User: How can a nanobody grip a mostly helical surface where greasy side chains sit among charged and hydroxyl-bearing ones? The target is an archaeal ArnR1-like winged helix-turn-helix domain-containing protein.

Target: MDWNLISLITSSKIRFKVLTRLNKSKFTPTELSKELEIHISAISRTLSELTEKELINCLTDKRTKFKYYGISEKGKEILKKINEETKVNSD

Starting nanobody: EVQLLESGGGLVQAGDSLRLSCAASGRTFSNHLTGWFRQAPGKEREFVAAINPVLERIYYADSVKGRFTISRDNAKNTVYLQMNSLKPEDTAIYYCAAMPPGKVFGVRKPSAYDYWGQGTQVTVSS

Predicted complex (target, then binder):
């Protein structure tokens, strides 16, 4: 169990929102900025941080040169653990 | 360097309402799980309510569910506890407390909270 990664996510609303949204679908930075109503510069920094920690995968459409992102298996496991640790009934 | 200051306590009659405020000074607590505990004379501190603004989760003790509402005003860096339908058994010193950023364990345990206010007295007469 990687408590440092859990704390990384639970200490930042932006990181939590981005990771949670990418758990549902793949998005470009512009789509995430629009969907979450968060400035693109903050989205871009957050995507870099999450990619570095291998919580998301950076994918590139070679024809359009757009980068898009999706959650990794490690990212899914971290979100699952966060939900387990924050359940009201087991505090 | 960060301090929590409770306000809004007082003497009221059963059935009345009060709103407690917990203001943070120094730095913003916008990413900290923040909660309320209470302590009646001769008893241990007990959990009342908490809010995690990052995960957008709210917790209540069973004894106050439906009567108390916790909320947060990010612009004022303040957490509120709206207490309705007060009972004499709600009489206690109410403490505001906060966890370090990222901590999510032990919401109902006083030992999980690092920052504490000095408390505000709530007295509910029958």
């Amino acid at each position: 169990m990687d408590w440092n990664l859990i704390s990384l996510i639970t200490s930042s609303k932006i990181r939590f929102k981005v990771l949670t949204r990418l758990n549902k679908s793949k998005f470009t930075p512009t789509e995430l900025s629009k969907e979450l109503e968060i400035h693109i510069s903050a989205i871009s920094r957050t995507l870099s941080e999450l990619t570095e920690k291998e919580l998301i995968n950076c994918l590139t459409d070679k024809r359009t040169k757009f980068k898009y992102y999706g959650i990794s298996e490690k990212g899914k496991e971290i979100l699952k653990k966060i939900n387990e640790e924050t359940k009201v009934n087991s505090d | 360097e960060v301090q929590l200051l409770e306000s809004g306590g007082g003497l009221v009659q059963a059935g009345d309402s009060l709103r407690l405020s917990c203001a943070a000074s120094g730095r913003t607590f916008s990413n900290h799980l923040t909660g309320w505990f209470r302590q009646a004379p001769g008893k241990e501190r007990e959990f009342v309510a908490a809010i995690n603004p990052v995960l957008e989760r709210i917790y209540y003790a069973d004894s106050v569910k439906g009567r108390f509402t916790i909320s947060r005003d990010n612009a004022k860096n303040t957490v509120y506890l709206q207490m309705n339908s007060l009972k004499p058994e709600d009489t206690a010193i109410y403490y505001c407390a906060a966890m370090p950023p990222g901590k999510v364990f032990g919401v109902r345990k006083p030992s999980a909270y690092d920052y504490w206010g000095q408390g505000t007295q709530v007295t509910v007469s029958s």

Model: It has to cover the nonpolar patches while giving nearby polar groups partners. All structures and outcomes here are computed estimates, not measurements. Numbering runs sequentially along each chain, without an antibody scheme.

In the binder's CDR2 loop, Val54 rests on target Thr10 and Ser12, and Leu55 on Phe16, Ile82 and Thr86. In CDR3, Val104 meets target Thr10 and Thr86, and Phe105 meets Trp3 and Glu85. Each variant is compared with the baseline, the best design so far.

User: What does mutating binder isoleucine 58 to threonine do?

Model: The calculation is indifferent, so the baseline stays. This CDR2 residue grazes target Val88 before and Asp91 after, while binder Tyr59 loses its packing against Val88.

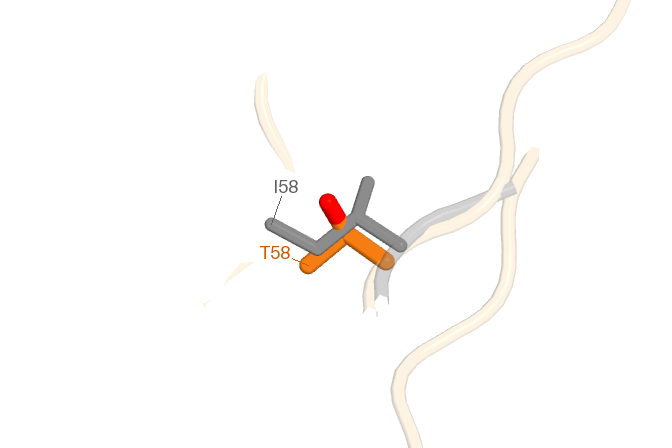
Isoleucine 58 to threonine, with the old side chain gray and the new orange; target residues, blue in close-ups, are too distant to appear. Each close-up shows one of several predicted models, with close polar atoms joined by dashes; only those that persist from model to model count as bonds in the text.

User: What about asparagine 31 to valine, tyrosine 59 to tryptophan and glycine 102 to leucine?

Model: That variant is strongly disfavored. In the baseline, Asn31 in CDR1 and Tyr59 hydrogen-bond to the target backbone at Ser11 and Thr86 respectively, and Gly102's backbone bonds to target Thr10. Lost bonds or crowding could matter, but the variant has no reliable placement to check.

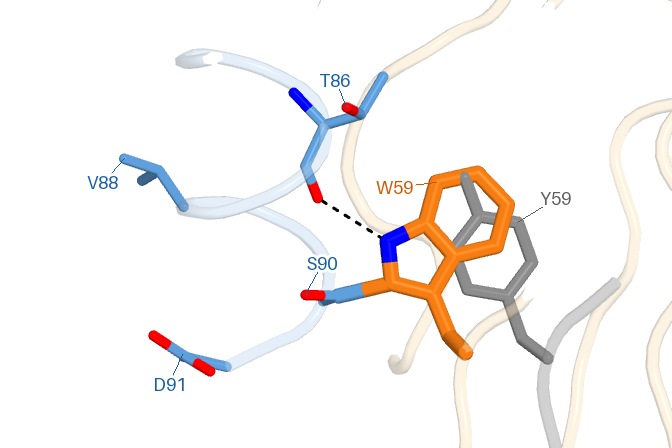
Tyrosine 59 to tryptophan, near target Thr86 and Val88.

User: And glutamate 56 to aspartate?

Model: It is neither favored nor disfavored, and is not kept. The shorter CDR2 acid retains the salt bridge to target Lys13 but stops packing against it, suggesting that this packing adds little.

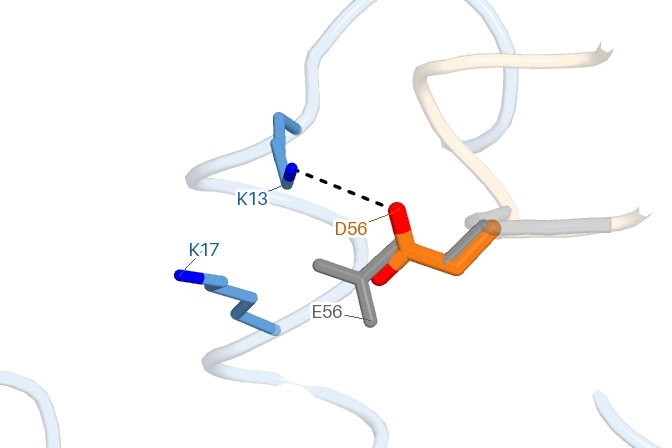
Glutamate 56 to aspartate, with target Lys13 and Lys17.

User: Asparagine 31 to glutamine, leucine 55 to asparagine and valine 107 to arginine?

Model: The calculation heavily disfavors them and cannot settle on a pose. A polar amide plausibly suits target Phe16 and Ile82 less than Leu55 does, though the mutations are not separated. Binder Val107 has no stable contact to lose.

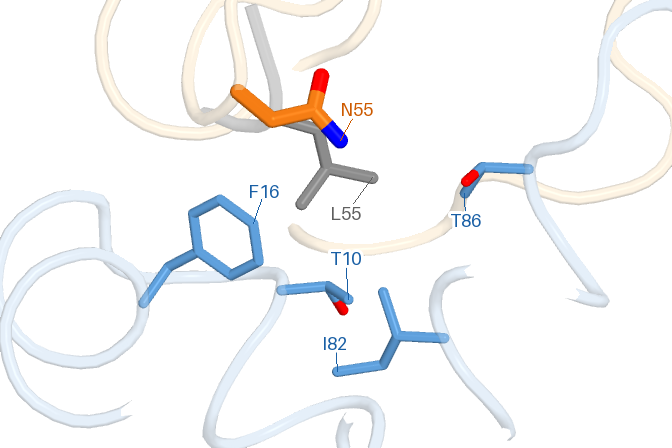
Leucine 55 to asparagine, overlaid on the baseline pose beside target Phe16, Ile82 and Thr86.

User: How about leucine 55 to glutamate, tyrosine 59 to valine and phenylalanine 105 to valine?

Model: These are disfavored by a wide margin. The new contacts are uncertain, but putting a charge by a greasy patch while shrinking two aromatic residues probably sacrifices packing.

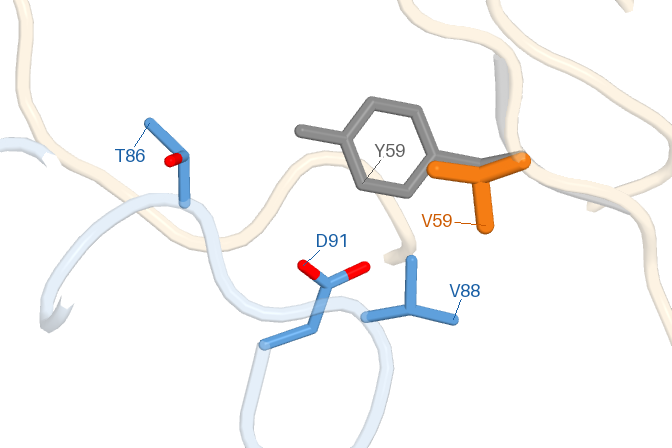
Tyrosine 59 to valine, overlaid on the baseline pose near target Thr86 and Val88.

User: Lysine 109 to histidine?

Model: The calculation disfavors it. This CDR3 lysine has no consistent target partner, and the variant's pose is unresolved, so contacts do not explain the result.

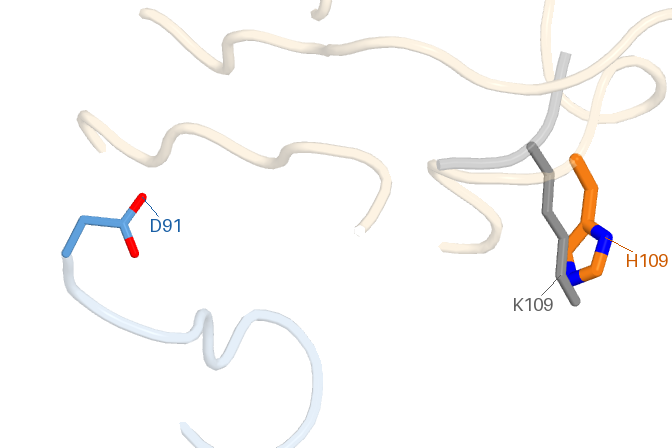
Lysine 109 to histidine, with target Asp91.

User: What of asparagine 31 to aspartate, tyrosine 59 to arginine and glycine 106 to proline?

Model: This set is disfavored, with no dependable geometry. Aspartate lacks the amide that bonds to target Ser11, arginine replaces a ring lying against target Val88, and proline constrains CDR3. Any of these could contribute.

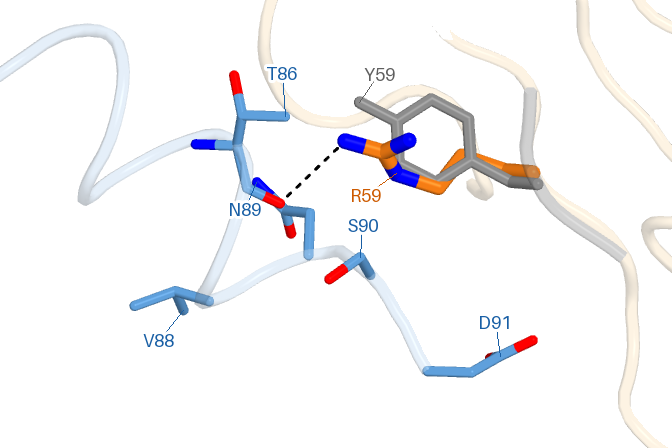
Tyrosine 59 to arginine, near target Thr86, Val88 and Asp91.

User: Leucine 55 to histidine, glutamate 56 to aspartate and arginine 57 to tyrosine?

Model: Together they are sharply disfavored, and their placement is unclear. Since Asp56 is tolerated alone, suspicion falls on losing Leu55's nonpolar fit or Arg57's hydrogen bonds to target Asn83 and Thr86.

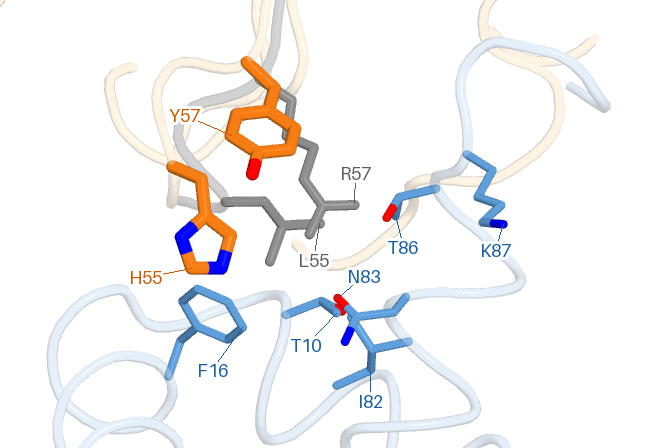
Leucine 55 to histidine and arginine 57 to tyrosine, overlaid on the baseline pose by target Phe16, Ile82, Asn83 and Thr86.

User: Arginine 57 to lysine, valine 104 to tryptophan and phenylalanine 105 to tyrosine?

Model: The calculation strongly disfavors this combination. Tryptophan may be too bulky for valine's place against target Thr10 and Thr86, and lysine may not reproduce arginine's bonds, but no trustworthy pose confirms either idea.

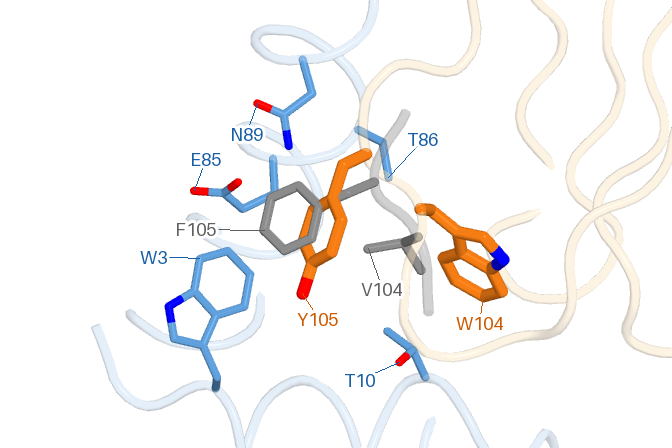
Valine 104 to tryptophan and phenylalanine 105 to tyrosine, with target Trp3, Thr10, Glu85 and Thr86.

User: What happens with valine 54 to histidine, tyrosine 59 to glutamine and valine 107 to asparagine?

Model: They are heavily disfavored, leaving the pose in doubt. Histidine might fit poorly where compact Val54 meets target Thr10 and Ser12, although Tyr59's ring is also gone.

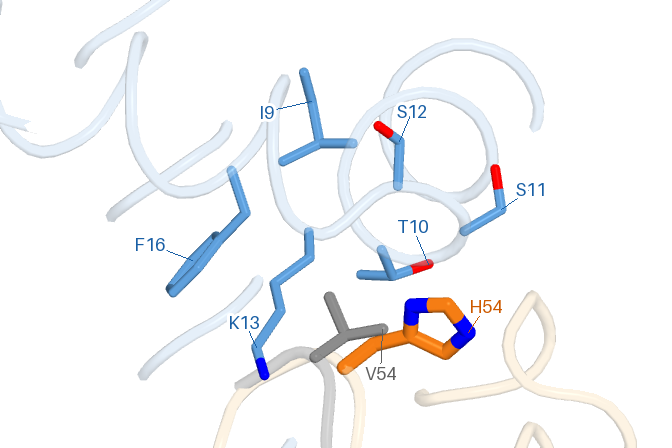
Valine 54 to histidine, near target Thr10, Ser12 and Phe16.

User: Arginine 108 to phenylalanine?

Model: It comes out level, so arginine stays. This CDR3 position trades a salt bridge with target Asp91 for packing on Val88, which suggests the bridge is replaceable.

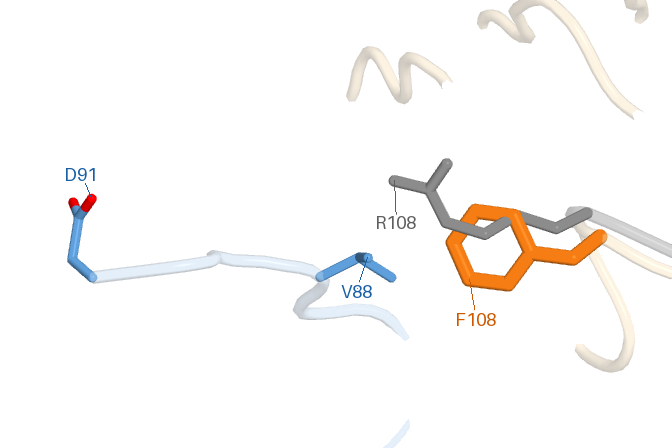
Arginine 108 to phenylalanine, with target Val88 and Asp91.

User: Valine 54 to serine, tyrosine 59 to lysine and valine 104 to leucine?

Model: The variant is greatly disfavored and cannot be placed with confidence. Both binder valines touch target Thr10 in the baseline. Serine offers less nonpolar surface and leucine branches differently, but replacing Tyr59 could equally be responsible.

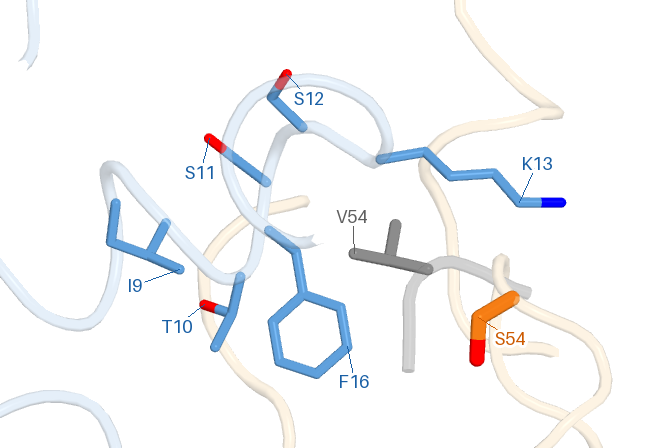
Valine 54 to serine, overlaid on the baseline pose by target Thr10, Ser12 and Phe16.

User: Proline 101 to serine?

Model: The calculation favors it, and it becomes the baseline. Either residue only brushes target Ser7 and Ser11, so contacts offer no explanation. Removing proline's ring may let CDR3 settle more comfortably.

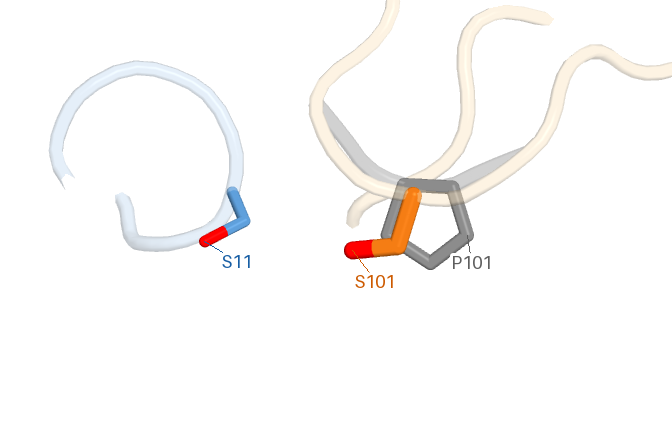
Proline 101 to serine, beside target Ser11.

User: Arginine 57 to proline, serine 101 to glycine and arginine 108 to lysine?

Model: They are strongly disfavored, with no clear pose, so the Ser101 baseline stands. Proline cannot supply Arg57's bonds to target Asn83 and Thr86, and glycine may loosen CDR3. Arg108's baseline hydrogen bond to the backbone of target Asn89 may suffer too.

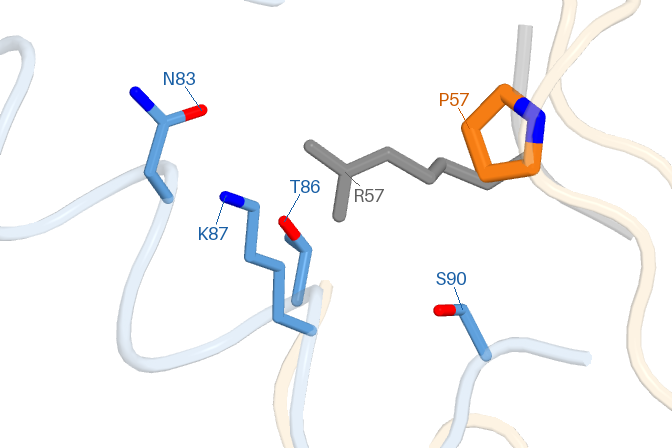
Arginine 57 to proline, overlaid on the baseline pose near target Asn83 and Thr86.

User: Proline 100 to leucine, valine 104 to isoleucine and arginine 108 to lysine?

Model: This variant is strongly favored by the calculation, and all three mutations join the baseline. Ile104 keeps valine's contact with target Thr10, exchanges Thr86 for Ile82 and Glu85, and bonds through its backbone to Asn89. Lys108 merely grazes Asn89, where arginine makes a hydrogen bond, and position 100 has no lasting contact either way.

The pose also shifts. Binder Val54 reaches target Phe16, while Leu55's packing and Tyr59's hydrogen bond move from target Thr86 to Glu85. Isoleucine's extra carbon may improve the fit, but no mutation can take sole credit.

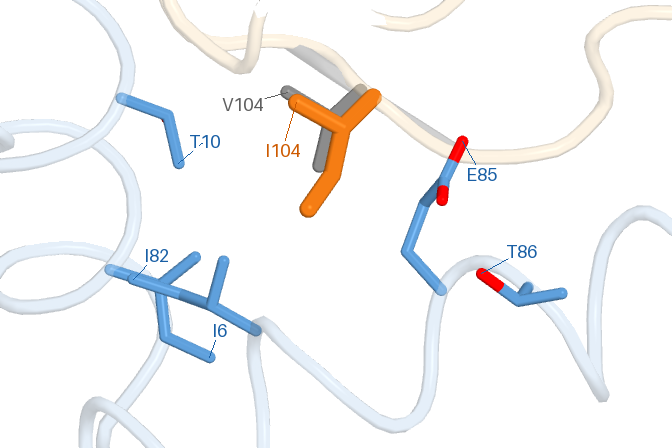
Valine 104 to isoleucine, among target Ile6, Thr10, Ile82, Glu85 and Thr86.

User: Isoleucine 58 to phenylalanine?

Model: The calculation has no real preference, and isoleucine stays. Neither side chain engages the target steadily, consistent with this position's tolerance of threonine.

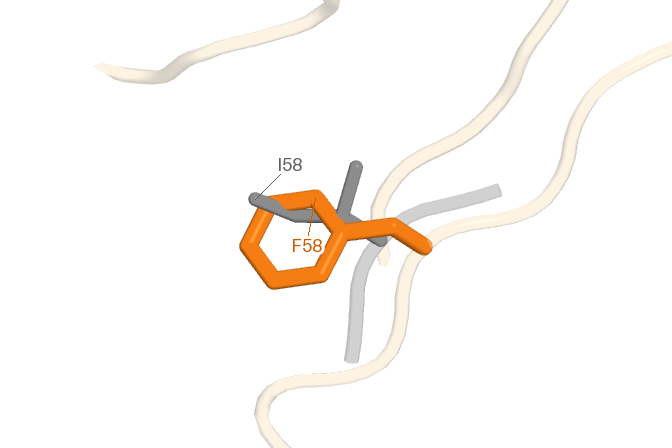
Isoleucine 58 to phenylalanine, with no target residue near enough to draw.

User: Serine 101 to proline, isoleucine 104 to valine and lysine 108 to arginine?

Model: These reversions are heavily disfavored. Val104 returns to target Thr10 and Thr86, while Pro101 and Arg108 make only glancing contacts. Binder Leu55 moves back from target Glu85 to Thr86, Tyr59 loses its bond to Glu85, and Asn31 stops packing on Ser11. A new salt bridge from binder Lys65 to target Asp91 does not compensate. Leu100 is still present, so it alone cannot sustain the gain.

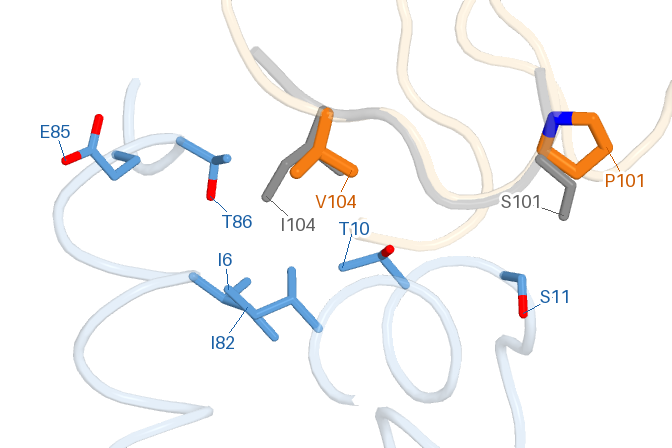
Isoleucine 104 to valine and serine 101 to proline, with target Thr10, Ser11, Ile82 and Glu85.

User: Which design comes out best, and what does this target want?

Model: The best carries proline 100 to leucine, proline 101 to serine, valine 104 to isoleucine and arginine 108 to lysine. It is strongly favored over the start, with moderate confidence in its predicted interface.

Its sequence: EVQLLESGGGLVQAGDSLRLSCAASGRTFSNHLTGWFRQAPGKEREFVAAINPVLERIYYADSVKGRFTISRDNAKNTVYLQMNSLKPEDTAIYYCAAMLSGKIFGVKKPSAYDYWGQGTQVTVSS

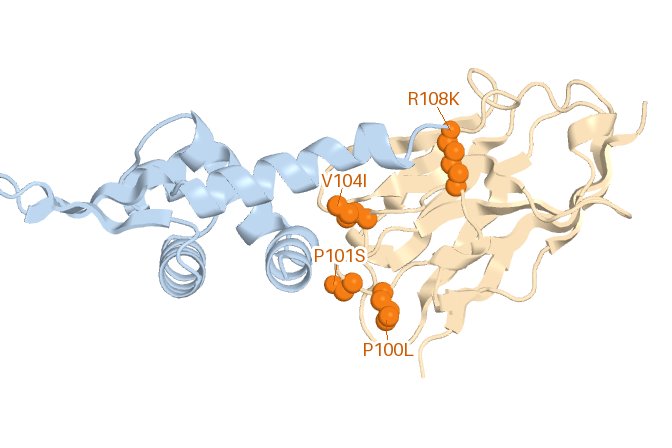
The whole final complex, with the target pale blue, the binder pale orange and the mutated side chains as orange spheres.

The predictions favor a nonpolar center of binder Val54, Leu55 and Ile104 covering target Thr10, Phe16 and Ile82, with aromatic Phe105 against Trp3. Around it they favor polar partners: Asn31 for the backbone of target Ser11, an acid at 56 for Lys13, Arg57 and Tyr59 for Glu85, and CDR3 backbone groups for Thr10 and Asn89. Serine is preferred to proline at binder position 101, while 58 and 108 tolerate some variety.

They disfavor histidine at 109, and combinations that make 54 or 55 polar, replace Arg57 or Tyr59, or put tryptophan or leucine at 104. Because those combinations change several residues at once, the warning at each position remains tentative.